Student: The target is acyl carrier protein phosphodiesterase from Salmonella dublin: MNFLAHLHLAHLADSSLSGNLLADFVRGNPATHYPPDVVEGIYMHRRIDVMTDNLPEVREAREWFRHETRRVAPITLDVMWDHFLSRHWTQISPDFPLQAFVAYAHAQVATILPDSPPRFVNLNDYLWSEKWLERYRDMDFIQNVLNGMANRRPRLDALRDSWYDLDAHYDALEERFWHFYPRMMAQAARKAL

The starting design is an 87-residue minibinder: MSLLEELEKRLDKNPEDIYFAYDYMEKAYETDLDEFKEILKFLYEFVKKNNFDRAFYYLLDFFDDDDDDDDEDLDELEAFFESLINQ

Co-folded model of the target and the binder:
């Protein structure tokens, strides 16, 4: 799952939005560096990523990737699940419009920025102001996101071409998203994640 | 007990603790580079067995520190790791 899905599931679980967004920027054990609620949000994010890598729907989707891009497929798919979440937000969350949810999440996350790693502060310089989470609904923007990741980390250069695997399997990926994401929402609402 | 043995025991009990492996890597890097190599081998095999690819990319951030460009020990360990995954 990427930024939008982690924020959404955290909200449903009444977990720390800050912790769930911050998690990828925290190295090792967070327990001595952050408030307990933020730490639990970091743990929730990590559990969600471990769970989603092992979902039957996600493992099947990885097999659709060409051999050259399959190694990075877990990262590429995370971005794609956020595309479908953003695109279908009105159906998924009819009582909380996306722009309002993003503004709410921004306000929560802003409270921890003074104590956050530089890379997380840098993400926050553009994630909100450039409306990334709303723009995830556009496949051209998904391509820009993947290209940006590949530009920053040469080890991840295959992300660039992995966009074409998404395009080739778009309808099948959408079907898989609808198969697993409502179950994850239900688990989050029960605090079972 | 060695750092590797402690890590193995921890992950046997709770595989989702894979994210704490960063702390073990860091401690081994500071104290015993041969043990660091053994930890990398173990983590690579552990990630493959459990499908923990997201955690694996998170752990690789260890080698991407912008402030350590001239660290010959880190460069050597990264080269060792690259040779391991390309077998």

Where do they meet?

Tutor: The binder lies across the target's acidic Asp49, Asp53 and Asp78, hydrophobic Val50 and Ile75, a loop from Val26 to Asn29, and several arginines. Every structure and binding effect here is computed, not measured.

Student: Binder Tyr19 rests against target Arg46. What does Y19W do to engagement?

Tutor: Much weaker engagement is predicted. Tryptophan touches target Arg46 and Val50, but the binder loses backbone hydrogen bonds to target Asp53 and Asn54. The larger ring may shift how the binder sits.

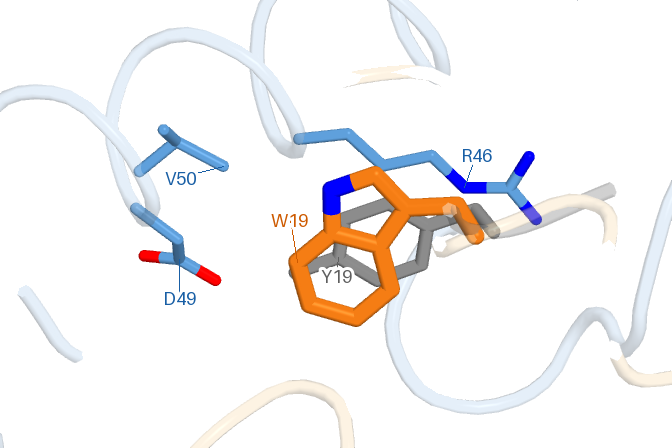
Y19W near target Arg46 and Val50, with the old side chain gray, the new one orange and target residues blue. Each close-up shows one of several predicted models, with close polar atoms joined by dashes; the description keeps to bonds found in a majority of the models.

Student: Binder Arg54 forms salt bridges with target Asp24, Asp49 and Asp78. Does R54Y outperform the starting design?

Tutor: No, it is predicted to underperform slightly. Tyrosine gives up those bridges but hydrogen-bonds to target Asp24 and packs against the other two, which may cushion the loss.

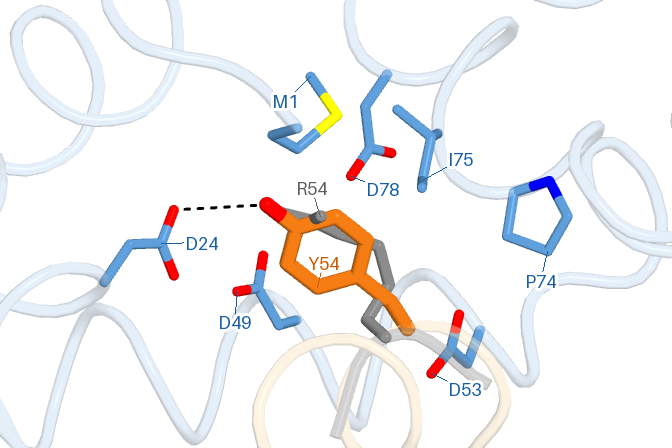
R54Y among target Asp24, Asp49, Asp53 and Asp78.

Student: Binder Asn50 hydrogen-bonds through its backbone to target Asn54. Does N50H make the binder stickier?

Tutor: No, it is modelled as about equally sticky. Histidine keeps that bond, which needs no particular side chain.

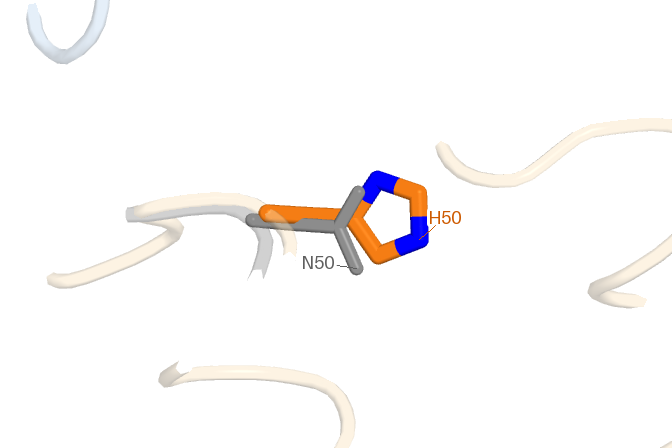
N50H, with no target residue close enough to draw.

Student: Binder Asp53 pairs with target Arg62 and contacts target Asp53 and Pro74. Is D53E deleterious?

Tutor: No, it is predicted to be neutral. Glutamate retains only the salt bridge, while extra packing by binder Phe20 and Phe52 may compensate.

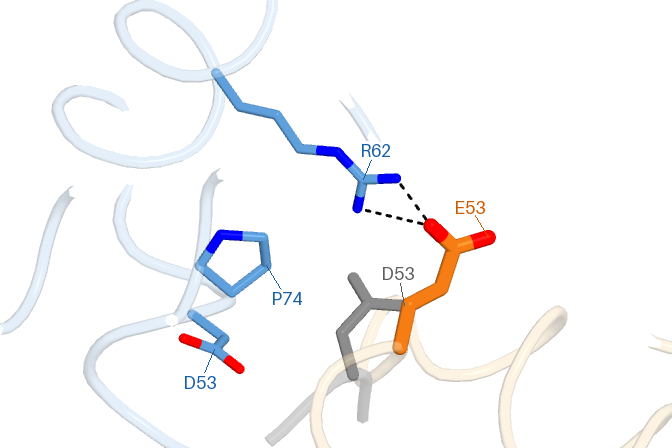
D53E near target Asp53, Arg62 and Pro74.

Student: Binder Tyr57 hydrogen-bonds to the backbone of target Arg71 and lies against target Ile75 and Leu156. What should I expect from Y57E?

Tutor: Slightly stronger predicted engagement, so this mutant becomes the working design. Glutamate still touches target Ile75 and forms a salt bridge with target Arg155, which binder Glu78 gives up. An acid plausibly suits this arginine-rich patch.

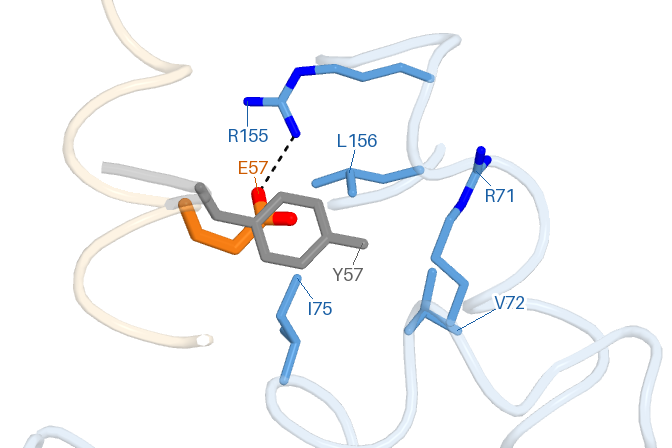
Y57E near target Arg71, Ile75, Arg155 and Leu156.

Student: Binder Arg10 has no steady target contact, while Glu57 has those just described. Does R10K with E57D outperform the working design?

Tutor: No, the prediction is that it probably underperforms. Lys10 makes no lasting contact, and Asp57 only grazes target Arg71 and Ile75. The shorter acid may not reach target Arg155, though this mutant cannot separate the two mutations.

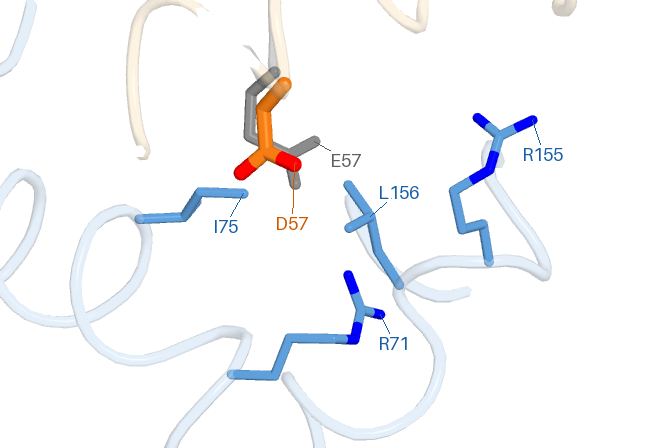
E57D near target Arg71, Ile75 and Arg155.

Student: Binder Glu16 touches target Val50, and binder Phe20 touches target Asn29 and Tyr43. Do E16V and F20E make the binder stickier?

Tutor: Yes, it is predicted to be stickier, and both are kept. Val16 packs against target Val50, while Glu20 keeps target Asn29 but loses Tyr43. Valine seems a better partner than an acid for a hydrophobic spot, but the gain belongs to the pair.

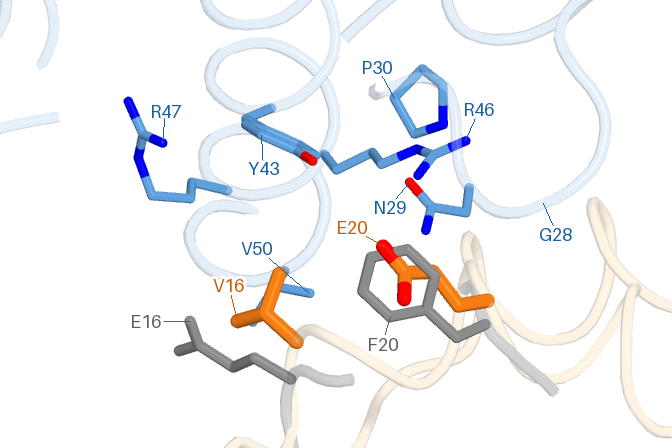
E16V and F20E near target Asn29, Tyr43, Arg46 and Val50.

Student: Binder Glu6 has no stable target contact, and binder Phe52 leans on target Val50. Is E6Q with F52I deleterious?

Tutor: No, it is computed to be slightly advantageous, and both carry forward. Gln6 finds no steady partner, and Ile52 stays against target Val50. Neighbouring binder Asn51 gains hydrogen bonds to target Asp53 and Arg62, so the loop may settle better, though neither mutation is tested alone.

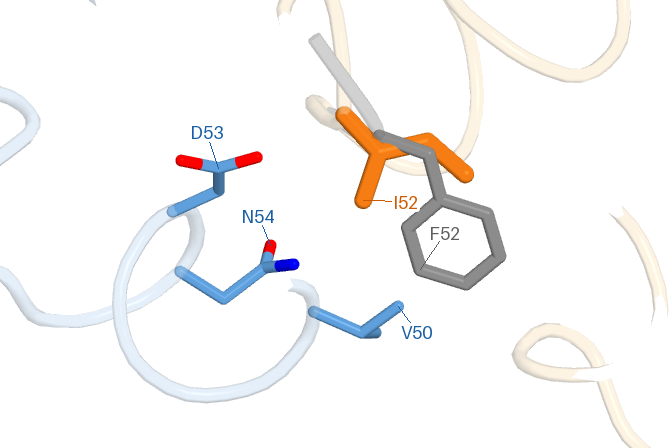
F52I near target Val50, Asp53 and Asn54.

Student: Binder Lys37 lacks a steady target contact, and binder Glu78 now only brushes target Arg155. What follows from K37R with E78G?

Tutor: Essentially no change in predicted engagement, and neither is kept. Neither new residue holds onto the target, so there was probably little to lose.

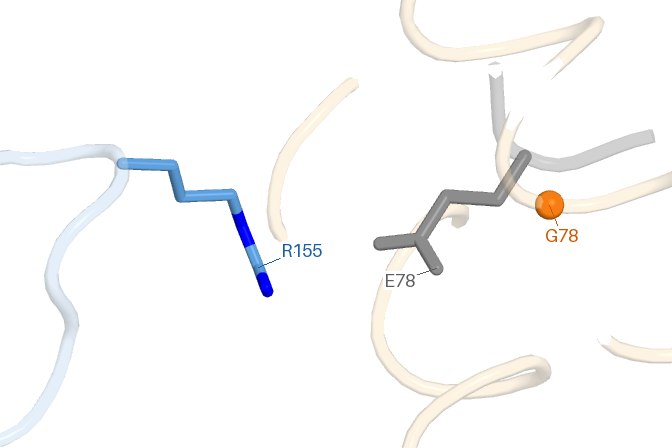
E78G near target Arg155.

Student: Binder Tyr58 hydrogen-bonds to the backbone of target Val26 and Gly28. Does Y58D outperform the working design?

Tutor: No, it is predicted to underperform by a wide margin. Aspartate loses both bonds and puts a negative charge near target Asp24. Lost anchoring and repulsion probably both contribute.

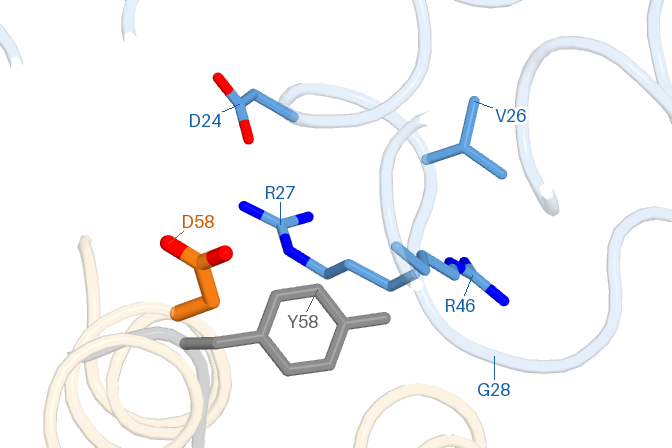
Y58D near target Asp24, Val26 and Gly28.

Student: Binder Glu20 lies against target Gly28 and Asn29, while binder Asp32 has no regular target partner. Do E20F and D32N make the binder stickier?

Tutor: No, it is modelled as about equally sticky, and neither is adopted. Phe20 regains target Tyr43, and Asn32 makes no steady contact. This suggests that Val16 mattered more than Glu20 in the earlier pair.

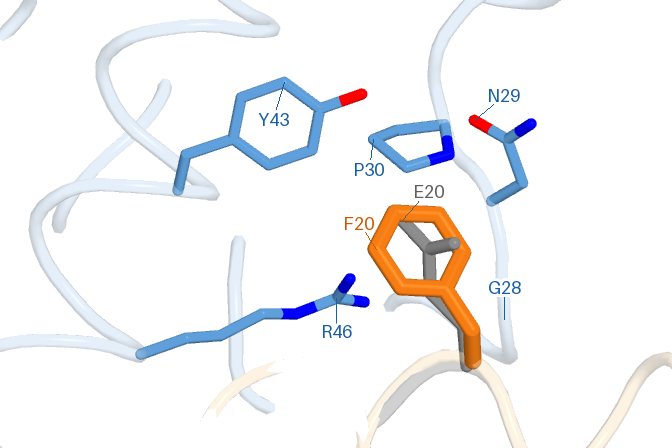
E20F near target Gly28, Asn29 and Tyr43.

Student: Binder Arg10 still has no steady target contact. Is R10K alone deleterious?

Tutor: No, it is predicted to be slightly advantageous and joins the working design. Lysine has no steady contact either. Binder Glu82 gains a salt bridge with target Arg71, but the contacts offer no direct explanation. E57D now looks the likelier cause of the earlier probable setback.

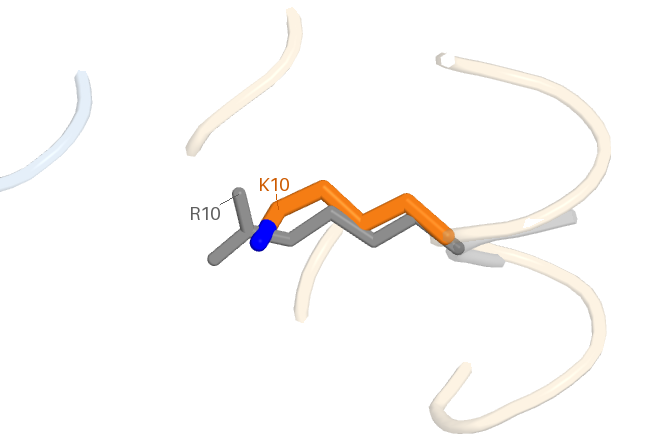
R10K, with no target residue close enough to draw.

Student: With binder Glu82 paired to target Arg71, what does E82L do to engagement?

Tutor: Predicted engagement is about unchanged, so Glu82 stays. Leucine has no lasting contact, while binder Asn86 packs against target Arg71. That salt bridge appears dispensable.

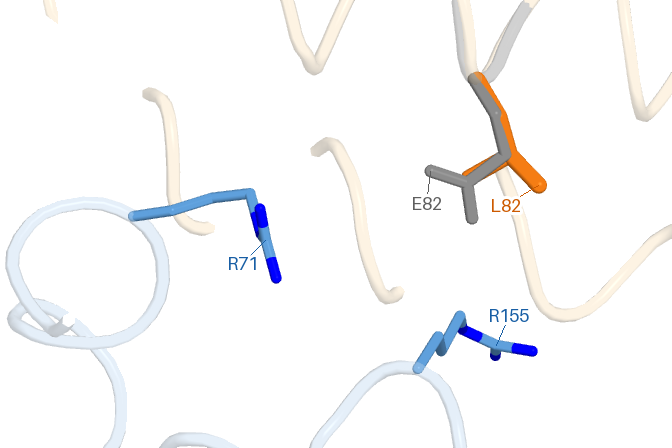
E82L near target Arg71 and Arg155.

Student: E20F with E82I replaces the glutamates touching target Gly28, Asn29 and Arg71. Does this mutant outperform the working design?

Tutor: No, they are predicted to perform alike, so both glutamates stay. Phe20 touches target Asn29 and Tyr43, and Ile82 finds no steady partner. Both positions again seem tolerant.

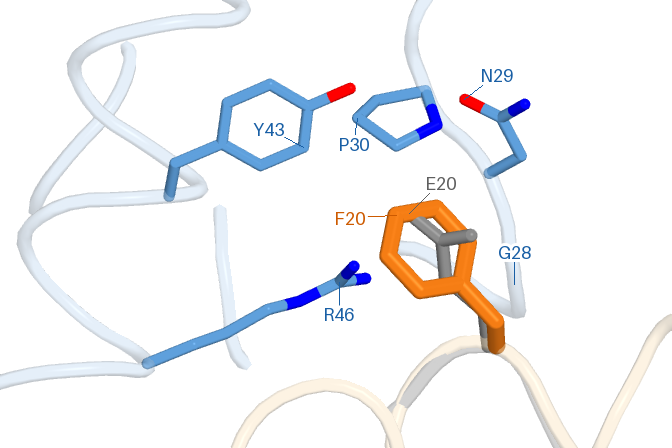
E20F beside target Gly28, Asn29 and Tyr43.

Student: Binder Asn50 still has its backbone bond to target Asn54. Does N50H make the current working design stickier?

Tutor: No, here it is predicted to be less sticky. That bond survives, but binder Glu57 loses target Leu156, and binder Arg54 approaches the like-charged target Arg62. Since N50H was neutral earlier, its effect apparently depends on the surrounding sequence.

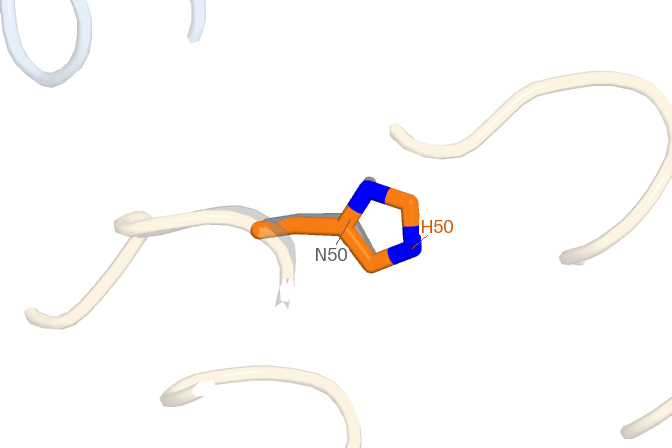
N50H, with no target residue near enough to show.

Student: Binder Glu8 has no steady target contact. Is E8K together with N50H, at that same backbone contact, deleterious?

Tutor: Yes, it is computed to be deleterious. Lys8 gains no partner and His50 keeps the bond, while binder Arg54 trades packing against target Asp49 and Asp53 for Asp78. N50H alone could account for the decline.

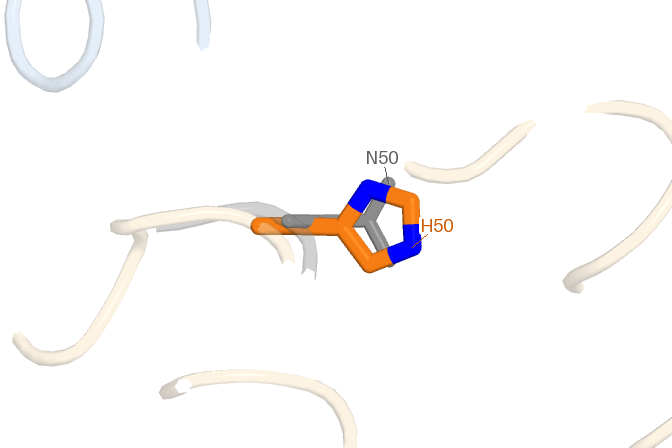
N50H in the double mutant, with no target residue near enough to show.

Student: Binder Ile85 rests against target Arg71. What should I expect from I85V?

Tutor: About the same predicted engagement, so Ile85 stays. Valine keeps that contact, suggesting that a smaller branched hydrophobe is enough.

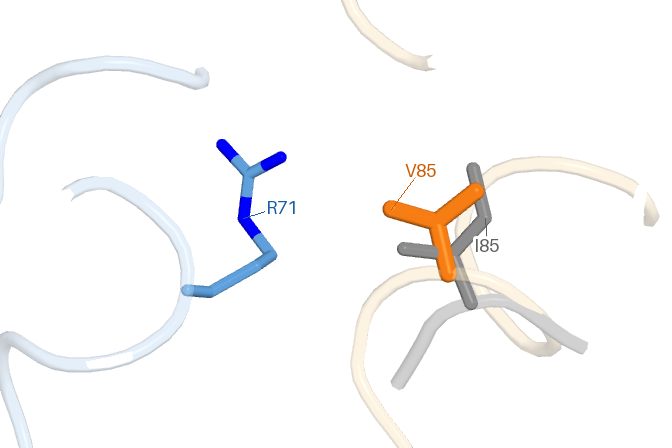
I85V beside target Arg71.

Student: Does I85Y, at that same contact with target Arg71, outperform the working design?

Tutor: No, it is predicted to underperform. Tyrosine has no steady target contact, and binder Glu57 loses its packing against target Ile75 and Leu156. The ring may fit poorly here.

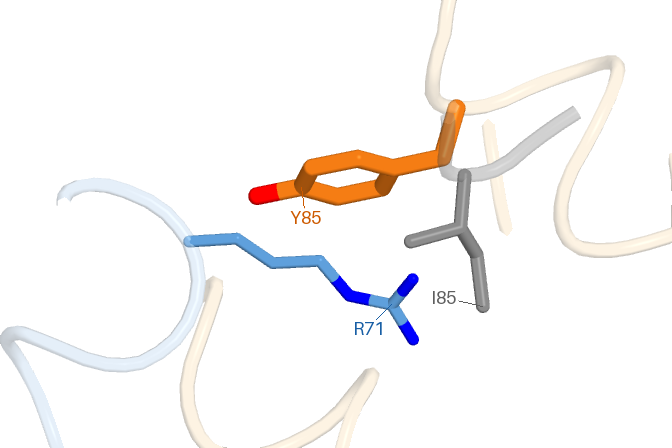
I85Y beside target Arg71.

Student: Does I85Q, again replacing the isoleucine against target Arg71, make the binder stickier?

Tutor: No, it is modelled as less sticky. Glutamine only skims that arginine, and binder Glu57 loses the same packing. A compact hydrophobe probably suits the arginine's hydrocarbon stem better than an amide does.

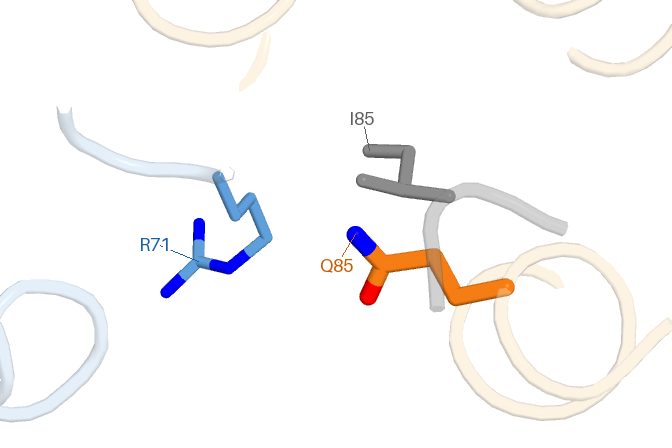
I85Q beside target Arg71.

Student: Which design comes out best overall?

Tutor: The one carrying E6Q, R10K, E16V, F20E, F52I and Y57E. It is predicted to bind far better than the start, with a confidently modelled interface: MSLLEQLEKKLDKNPVDIYEAYDYMEKAYETDLDEFKEILKFLYEFVKKNNIDRAFEYLLDFFDDDDDDDDEDLDELEAFFESLINQ

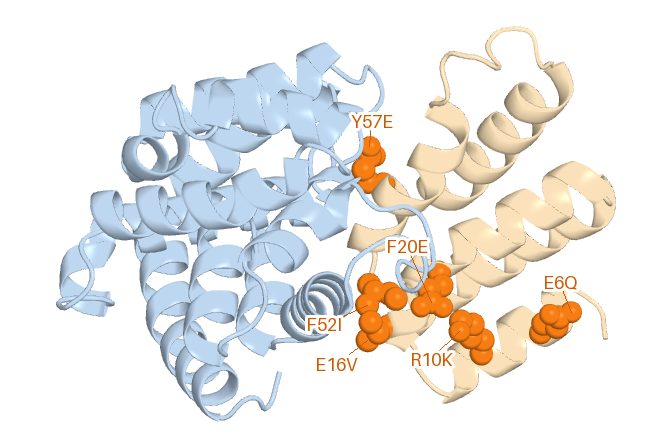
The final complex, with the target pale blue, the binder pale orange and side chains that differ from the start as orange spheres.

Student: So what does this target want from a binder?

Tutor: The predictions favor an interface built around the binder's fourth helix. There, Tyr58 bonds to the target's loop backbone, and Arg54 meets its aspartates, with tyrosine a slightly poorer substitute. Binder Glu57, Asp61 and Asp64 together engage target Arg27, Arg119, Arg153 and Arg155, although positions 61 and 64 are untested.

Around that helix, they favor compact hydrophobes: binder Val16 and Ile52 against target Val50, each introduced as part of a pair, and isoleucine or valine at binder position 85 against target Arg71. Binder positions 20, 78 and 82 tolerate the changes tried.

In the binder, they most disfavor aspartate at 58 and tryptophan at 19. They also argue against tyrosine or glutamine at 85, histidine at 50 in the final sequence, and probably a shorter acid at 57.